Side-chain swaps in an antibody Fv against an Asp23/Gls24 family protein

The target is an Asp23/Gls24 family envelope stress response protein from Lactobacillales.

Target sequence (residues unprefixed): MADKIEAYKHNQVQATGAIEIAPQVIENIAAATALQSKGVRAIKRANKTIQDVFQRDAGVILYQNDRNEMVLDMSVELYFGTAVIAVAQNIQSQVIDQVKYMTDITIDVVNVHVTNLYMEKASK

Starting Fv (heavy chain H:, light chain L:, each numbered sequentially): VH: EVQLVQSGAEVKKPGASVKVSCKASGYTFILDSMHWVRQAPGQGLEWIGGIGGYSGKAIYRRKFQGRVTMTADTSTSTVYMELSSLRSEDTAVYYCARLLLHRLDYWGQGTLVTVSS VL: DVQVTQSPSSLSASVGDRVTITCRSSQSALEYYGKSALSWYLHKPGKAPQLLIYEASTRASGVPDRFSGSGSGTDFTLTISSLQPEDFATYYCMQIGIETLTFGQGTKVEIK

Computed backbone of the complex, before any changes:
């Protein structure tokens, strides 16, 4: 677990150089994965933080907690009528799998915050 | 283990500049922002500004706007703070501290900057 | 500009005393998923400041449970339930705004 904290410097490729993965790449993978889930309307945070000044406001924040776990905090808006818990749990598992597949980085915790339920107006 | 190691004490004359470094180790430097806080003799803690580890974007307290510049070198995991046009009231201990979400959880050992004629 | 005022500015106390320090802000603290962006620090001369409490009420790792925090909005409190010899220090609250960090002026806790 702690050995993965250095994943942004990703491996010691001593013969061909180093590979570095920017934090926003992981956040973007998480956001794109969640947006592909049925019932997800948008990925955005309801409240601003000082982090917004330093990074894009993508609705996903990657950080390392006190236990040295890699954590993604995600804010999602769902369509009204969505099975909220089931969709949130699916997002958690798919985000962990996709980040691992694309980057070989292990995400330990995915917190899904359902911040809004969107009601579409009836249309023809 | 997280460590923030700052450069050594400086003695400067009024009107000069000082550049203090803060080298980070033991965590993923680019995930967080690094902030500078000072304490002048007999005074409280005062936030100067902060810089994003990856973006290199800095924000400064208005009081210091125009006199302070912060930079980050991701290859060495080091942040620099340069304060120009020094005055005697800039005499203080300067700390770097990591901001993890909403807390300054790790602090450097402090760098004494003395401004005297 | 955000103004953060601590009360009292100083106090004298004995080992074993209950100490209460308040932090009042001119603007409500930002919230991150329901947690207030307000933290408390301990500072002794010659040492770096030490985080005690964050998100108003969460103890940092290694901080004894005699330290507790509470409050929301503009009003926050740090309580030391039974003061120990190592607790004589200056205490600061810090509030995070959108583009600013603001410390209170500090509360010096001295031995009686």
């Amino acid at each position: 677990m702690a050995d993965k904290i250095e994943a942004y410097k990703h491996n010691q490729v001593q013969a061909t150089g180093a590979i570095e993965i920017a934090p926003q790449v992981i956040e973007n993978i998480a956001a794109a994965t969640a947006l592909q889930s049925k019932g997800v309307r948008a990925i955005k945070r309801a409240n601003k933080t000082i982090q917004d000044v330093f990074q894009r406001d993508a609705g996903v924040i990657l950080y390392q907690n006190d236990r040295n776990e890699m954590v993604l905090d995600m804010s999602v808006e769902l369509y009204f009528g969505t099975a909220v818990i089931a969709v949130a749990q699916n997002i958690q598992s798919q985000v962990i799998d996709q980040v691992k597949y694309m980057t070989d980085i292990t995400i330990d915790v995915v917190n899904v915050h359902v911040t809004n339920l969107y009601m579409e107006k009836a249309s023809k | 283990e997280v460590q923030l190691v700052q450069s050594g004490a400086e003695v400067k004359k009024p009107g000069a500049s000082v550049k203090v470094s803060c080298k980070a180790s033991g965590y993923t430097f680019i995930l967080d922002s690094m902030h500078w806080v000072r304490q002048a003799p007999g005074q409280g803690l005062e936030w100067i500004g902060g810089i994003g580890g990856y973006s290199g974007k800095a924000i400064y307290r208005r009081k210091f706007q125009g006199r302070v510049t912060m930079t980050a070198d991701t290859s060495t995991s080091t942040v620099y703070m340069e304060l120009s046009s020094l005055r005697s009231e800039d005499t203080a201990v300067y700390y770097c501290a990591r901001l993890l979400l909403h807390r300054l959880d790790y602090w450097g050992q402090g760098t004494l900057v003395t401004v005297s004629s | 500009d955000v103004q953060v005022t601590q009360s009292p500015s100083s106090l004298s106390a004995s080992v074993g005393d209950r100490v209460t320090i308040t932090c009042r802000s001119s603007q409500s603290a930002l919230e991150y998923y329901g947690k207030s962006a307000l933290s408390w620090y301990l500072h002794k001369p010659g040492k770096a400041p030490q985080l005690l409490i964050y998100e108003a009420s969460t103890r940092a790792s290694g901080v004894p449970d005699r330290f507790s925090g509470s409050g929301s909005g503009t009003d926050f409190t740090l309580t030391i339930s039974s003061l120990q010899p190592e607790d004589f220090a200056t205490y600061y609250c810090m509030q995070i705004g959108i583009e600013t960090l603001t410390f209170g002026q500090g509360t010096k806790v001295e031995i009686k």

Every structure and binding outcome here comes from prediction, and none has been measured.

Design 1. When threonine is introduced in place of H:Ile30, the predicted complex is about as tight as that of the starting Fv, our first reference. The isoleucine, in CDR-H1, lies against Tyr8 and Pro23, whereas the smaller threonine keeps only Pro23. Elsewhere H:Leu31 gains a backbone hydrogen bond to Arg56, and Asp66 loses both its salt bridge with H:Arg103 and its unfavorable proximity to H:Asp105. These changes may roughly cancel, and the reference stays.

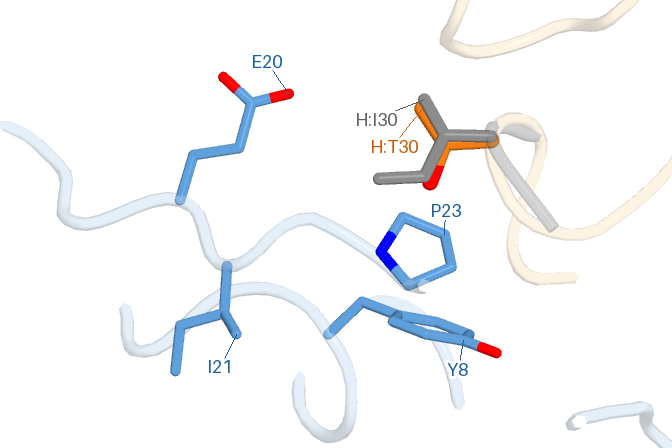
Threonine (orange) in place of H:Ile30 (gray), with target residues Tyr8, Glu20, Ile21 and Pro23 in blue. Each close-up shows one of several predicted models, with close polar atoms joined by dashes; the text goes by what most predictions agree on, which may be fewer bonds.

Design 2. Here we examine aspartate in place of L:Glu31 together with lysine in place of L:Leu101. Predicted binding is greatly diminished. In the reference, the CDR-L1 glutamate only grazes Asn47, as the CDR-L3 leucine does Ile50. The variant cannot be placed reliably on the target, so there are no new contacts to read. A charge beside the hydrophobic Ile50 could be costly, but the two swaps cannot be separated, and both are dropped.

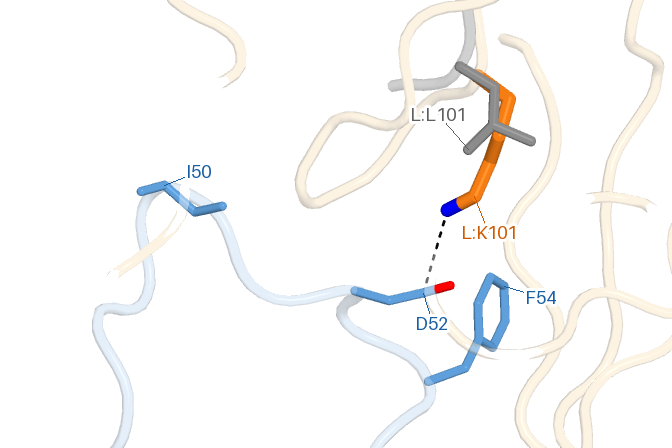
Lysine in place of L:Leu101, with target residues Ile50, Asp52 and Phe54.

Design 3. Against the reference, isoleucine in place of L:Tyr32 is predicted to leave binding essentially unchanged. This CDR-L1 tyrosine rests on Arg45, Thr49 and Ile61 and hydrogen-bonds to Asp73, while isoleucine touches just Asn47 and Thr49. CDR-H3 may make up the difference. Although H:Arg103 loses its salt bridge, H:Leu99 now meets Gln51, H:Leu101 makes a backbone hydrogen bond to that glutamine, and H:His102 hydrogen-bonds to Thr49. The swap is not kept.

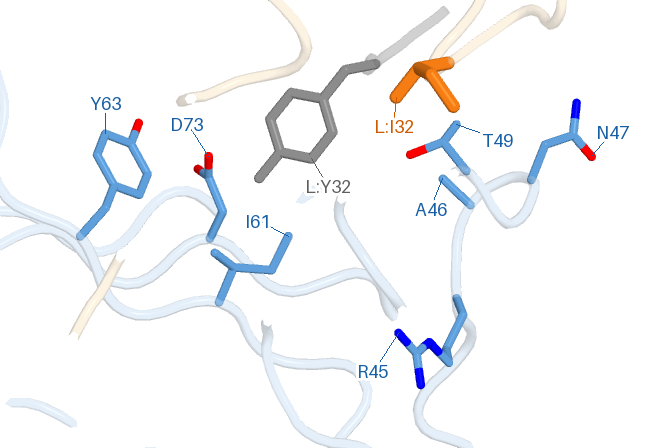
Isoleucine in place of L:Tyr32, with target residues including Arg45, Asn47, Thr49, Ile61 and Asp73.

Design 4. The swap is phenylalanine in place of H:Tyr54, and the modelled hold on the target is neither tighter nor looser. Either ring sits against Ala22 and Pro23 from CDR-H2, which suggests that the hydroxyl adds little. L:Leu101 also settles onto Ile50, without evident benefit. The reference keeps its tyrosine.

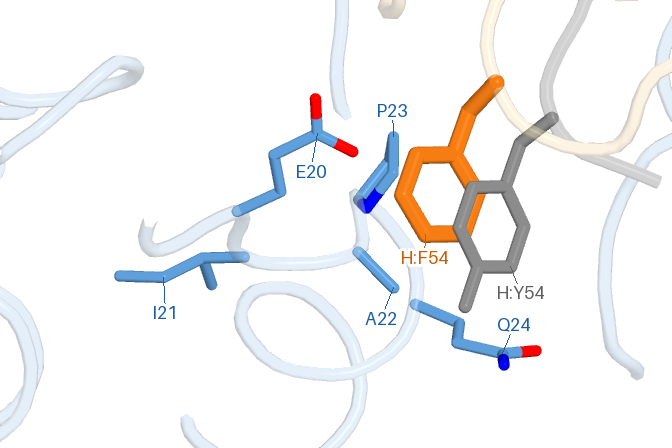
Phenylalanine in place of H:Tyr54, with the target stretch from Glu20 to Gln24.

Design 5. With isoleucine in place of H:Thr28, the predicted complex is tighter. The threonine, in CDR-H1, leans on Tyr8. Isoleucine instead packs against Gln64 and Met70 and makes a backbone hydrogen bond to Gln64, while L:Tyr33 picks up Ala46. A larger, nonpolar side chain plausibly suits the methionine and helps seat the loop where its backbone can bond. This design becomes the reference.

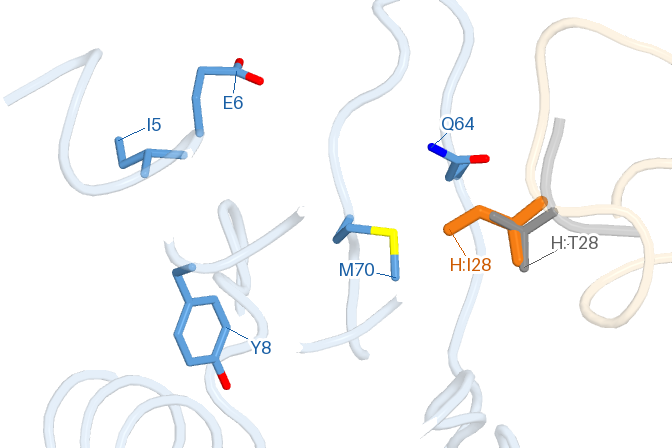
Isoleucine in place of H:Thr28, with target residues including Tyr8, Gln64 and Met70.

Design 6. This design combines phenylalanine in place of H:Leu31 with aspartate in place of L:Tyr32. Computed binding is diminished by the pair. The CDR-H1 leucine fits among Pro23, Leu62, Tyr63, Gln64 and Met70; phenylalanine loses Tyr63 and Gln64, though it adds a backbone hydrogen bond to Gln55. The aspartate forms a salt bridge with Arg45 but gives up the tyrosine's packing on Ala46, Thr49 and Ile61 and its bond to Asp73. L:Tyr33 also lets go of Ala46 and Ser75, while H:Leu101 gains Ile61. Lost packing may outweigh the gains, but neither swap can be blamed alone. Neither is carried forward.

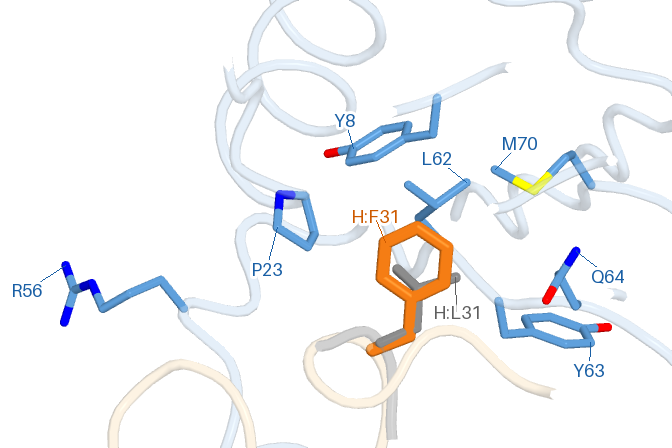
Phenylalanine in place of H:Leu31, with target residues including Pro23, Leu62, Tyr63, Gln64 and Met70.

Design 7. Relative to the reference, phenylalanine in place of both H:Leu99 and L:Tyr33 is expected to leave the Fv binding about as well. In CDR-H3, the leucine only brushes Ile50, whereas the larger ring engages Ile50 and Gln51. In CDR-L1, removing the hydroxyl preserves packing on Ala46 and His113 but costs the Ser75 hydrogen bond and the Asp73 contact. H:Leu31 also parts from Met70, L:Tyr32 from Asp73, and L:Ile96 from Ile50. The new packing seems to be offset by these losses, and the reference stands.

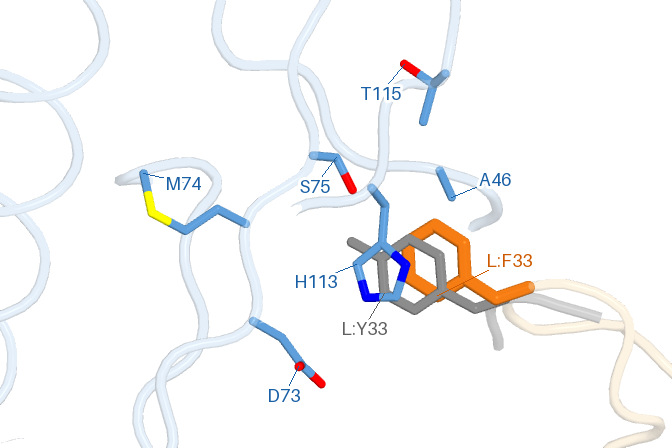
Phenylalanine in place of L:Tyr33, with target residues including Ala46, Asp73, Ser75 and His113.

Design 8. The change is phenylalanine in place of H:Asp32, and its predicted effect is a tighter hold. The aspartate has no lasting contact with the target, while the ring lies against Gln64, extending the CDR-H1 patch used by H:Ile28. H:Leu100 loses its contact with Tyr63. Replacing an unengaged charge with a broad packing surface probably more than pays for that. This is the new reference.

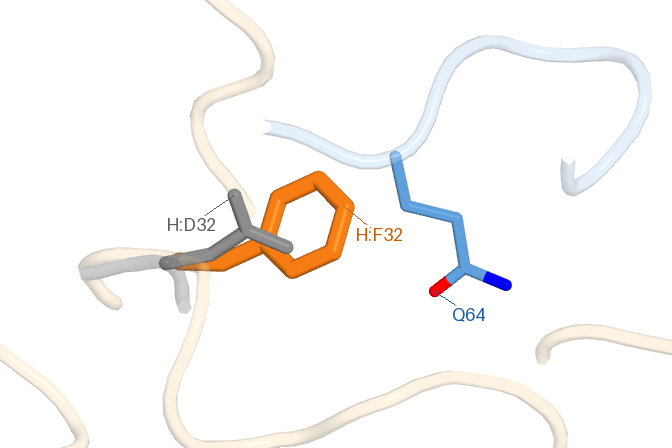
Phenylalanine in place of H:Asp32, with target residue Gln64.

Design 9. When glutamate goes in place of L:Ile98, the modelled complex is much the same in strength. Both side chains rest against Lys48 from CDR-L3, and H:Lys57 loses its contact with Val53. One might expect a salt bridge between glutamate and Lys48, but none appears, so a nearby opposite charge need not bring a gain. The isoleucine stays.

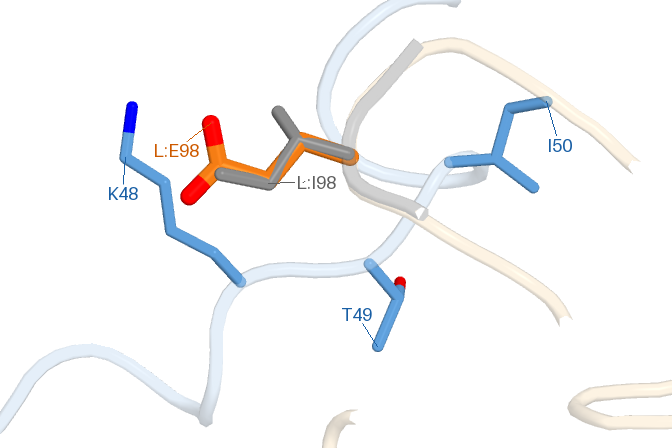
Glutamate in place of L:Ile98, with target residues Lys48, Thr49 and Ile50.

Design 10. Here aspartate in place of L:Tyr32 is paired with serine in place of L:Thr100. Predicted binding is enhanced. The aspartate trades the tyrosine's contacts with Ile61 and Asp73 for a salt bridge with Arg45, and neighboring L:Tyr33 now hydrogen-bonds to that arginine too. The CDR-L3 serine, like the threonine, scarcely reaches Ile50. H:Leu100 regains Tyr63 and H:Leu101 meets Gln51, while L:Tyr33 comes off Asp73 and L:Ile98 off Lys48. The polar network around Arg45 is a tempting explanation, but the same salt bridge formed in design 6, so the accompanying swap or the background seems to matter. Both swaps enter the reference.

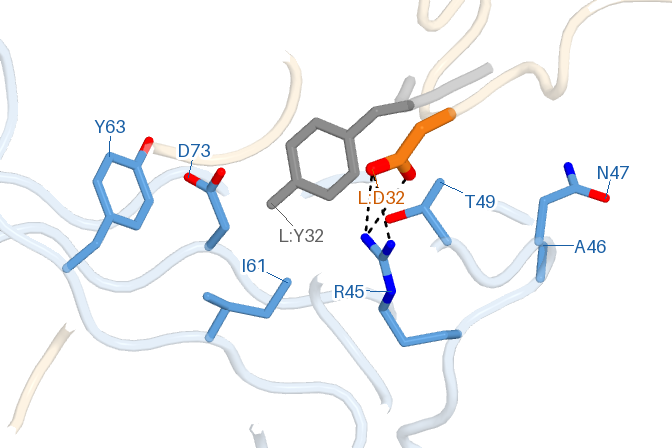
Aspartate in place of L:Tyr32, with target residues including Arg45, Thr49, Ile61 and Asp73.

Design 11. Against this reference, valine in place of L:Tyr33 is predicted to make neither a better nor a poorer binder. Valine keeps the packing on His113 but cannot supply the hydrogen bonds to Arg45 and Ser75. Together with design 7, this suggests that the tyrosine's hydrogen bonds bring little net benefit, perhaps because water serves those partners about as well. The swap is not adopted.

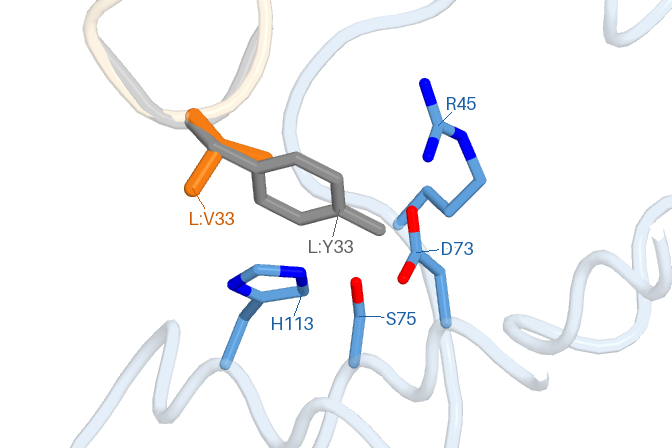
Valine in place of L:Tyr33, with target residues Arg45, Asp73, Ser75 and His113.

Design 12. The swap is phenylalanine in place of H:Ile59, and the computed hold is looser. Both residues contact Val53 and Phe54 from CDR-H2, so the contacts do not explain the loss. A flat, bulky ring may fit this helical surface less comfortably than a branched aliphatic chain. The reference retains isoleucine.

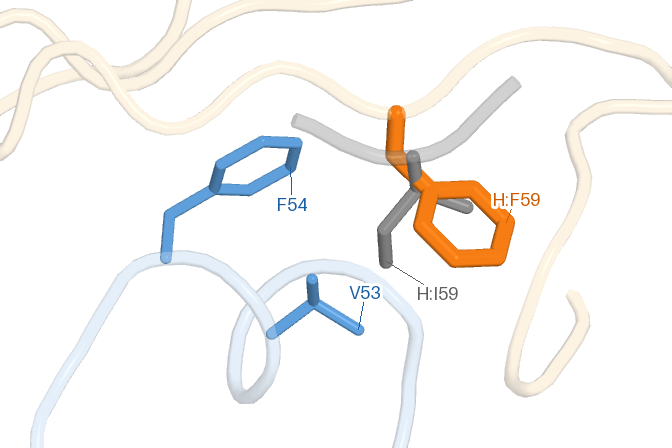
Phenylalanine in place of H:Ile59, with target residues Val53 and Phe54.

Design 13. When threonine in place of H:Ile30 is introduced along with leucine in place of L:Ala37, the predicted complex is tighter. The threonine only skims Tyr8 and Pro23, where isoleucine packed. In CDR-L1, leucine reaches Thr49, whereas alanine made no consistent contact. L:Asp32 also meets Thr49, the H:Arg103 salt bridge with Asp66 is gained, and L:Tyr33 exchanges its Ser75 hydrogen bond for packing on Asp73. Since the threonine alone made little difference in design 1, the leucine is the likelier contributor, although that test used an earlier reference. Both swaps are carried forward.

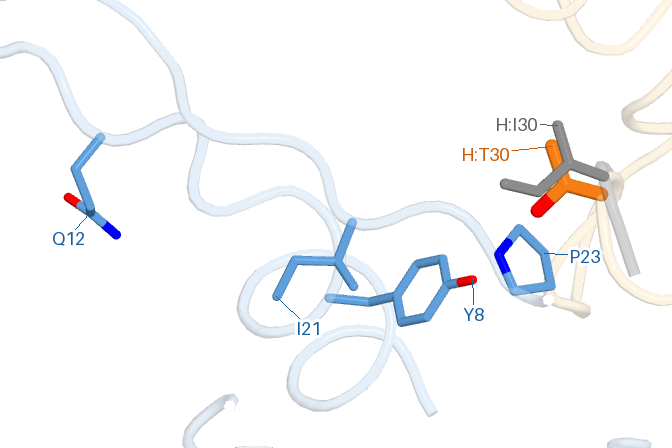
Threonine in place of H:Ile30, with target residues Tyr8, Gln12, Ile21 and Pro23.

Design 14. Here we examine threonine in place of L:Leu30. Modelled binding is essentially unaffected. The CDR-L1 leucine packs against Thr49, while the shorter threonine makes only glancing contact with Lys48 and Thr49. A new contact between H:Trp47 and Ile50 may compensate. The reference is unchanged.

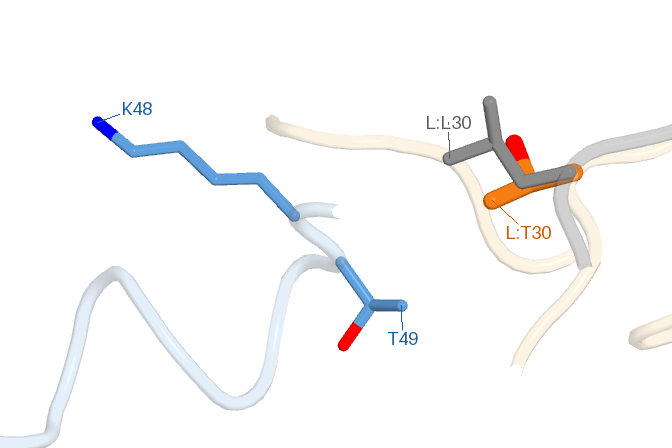
Threonine in place of L:Leu30, with target residues Lys48 and Thr49.

The best overall is design 13, which has a confidently modelled interface and is predicted to bind far better than the starting Fv. Its new residues are H:Ile28, H:Thr30, H:Phe32, L:Asp32, L:Leu37 and L:Ser100.

Final Fv: VH: EVQLVQSGAEVKKPGASVKVSCKASGYIFTLFSMHWVRQAPGQGLEWIGGIGGYSGKAIYRRKFQGRVTMTADTSTSTVYMELSSLRSEDTAVYYCARLLLHRLDYWGQGTLVTVSS VL: DVQVTQSPSSLSASVGDRVTITCRSSQSALEDYGKSLLSWYLHKPGKAPQLLIYEASTRASGVPDRFSGSGSGTDFTLTISSLQPEDFATYYCMQIGIESLTFGQGTKVEIK

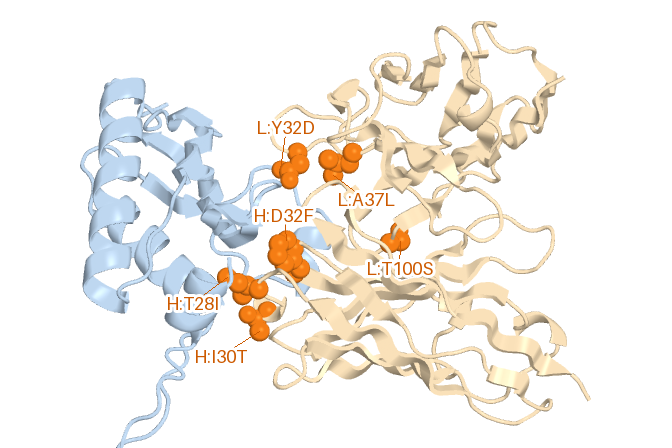
The whole final complex, with the target pale blue, the binder pale orange and the side chains that differ from the start as orange spheres.

The predictions most clearly favor nonpolar packing from CDR-H1 onto the target's Tyr63, Gln64 and Met70, where H:Ile28 and H:Phe32 each helped as a single swap. Beside them, H:Leu31 covers Pro23, Leu62 and Tyr63. In CDR-L1 they favor an acidic L:Asp32 facing Arg45 and an aliphatic L:Leu37 long enough to reach Thr49, though each arrived with another swap.

The rest of the modelled interface is largely inherited. H:Ser33, H:His35 and H:Ile59 surround Phe54, H:Leu100 and H:Leu101 lie on Tyr63, and H:Arg103 pairs with Asp66. CDR-L3 holds Ile50 through backbone hydrogen bonds and the side chains of L:Ile96 and L:Leu101. Most of these positions were never varied, so their importance is inferred from contacts.

The predictions tolerate phenylalanine at H:54, threonine at L:30, valine at L:33 and glutamate at L:98 without rewarding them. They prefer isoleucine to phenylalanine at H:59. On the less certain evidence of paired swaps, they also argue against phenylalanine at H:31, and strongly against combining aspartate at L:31 with lysine at L:101.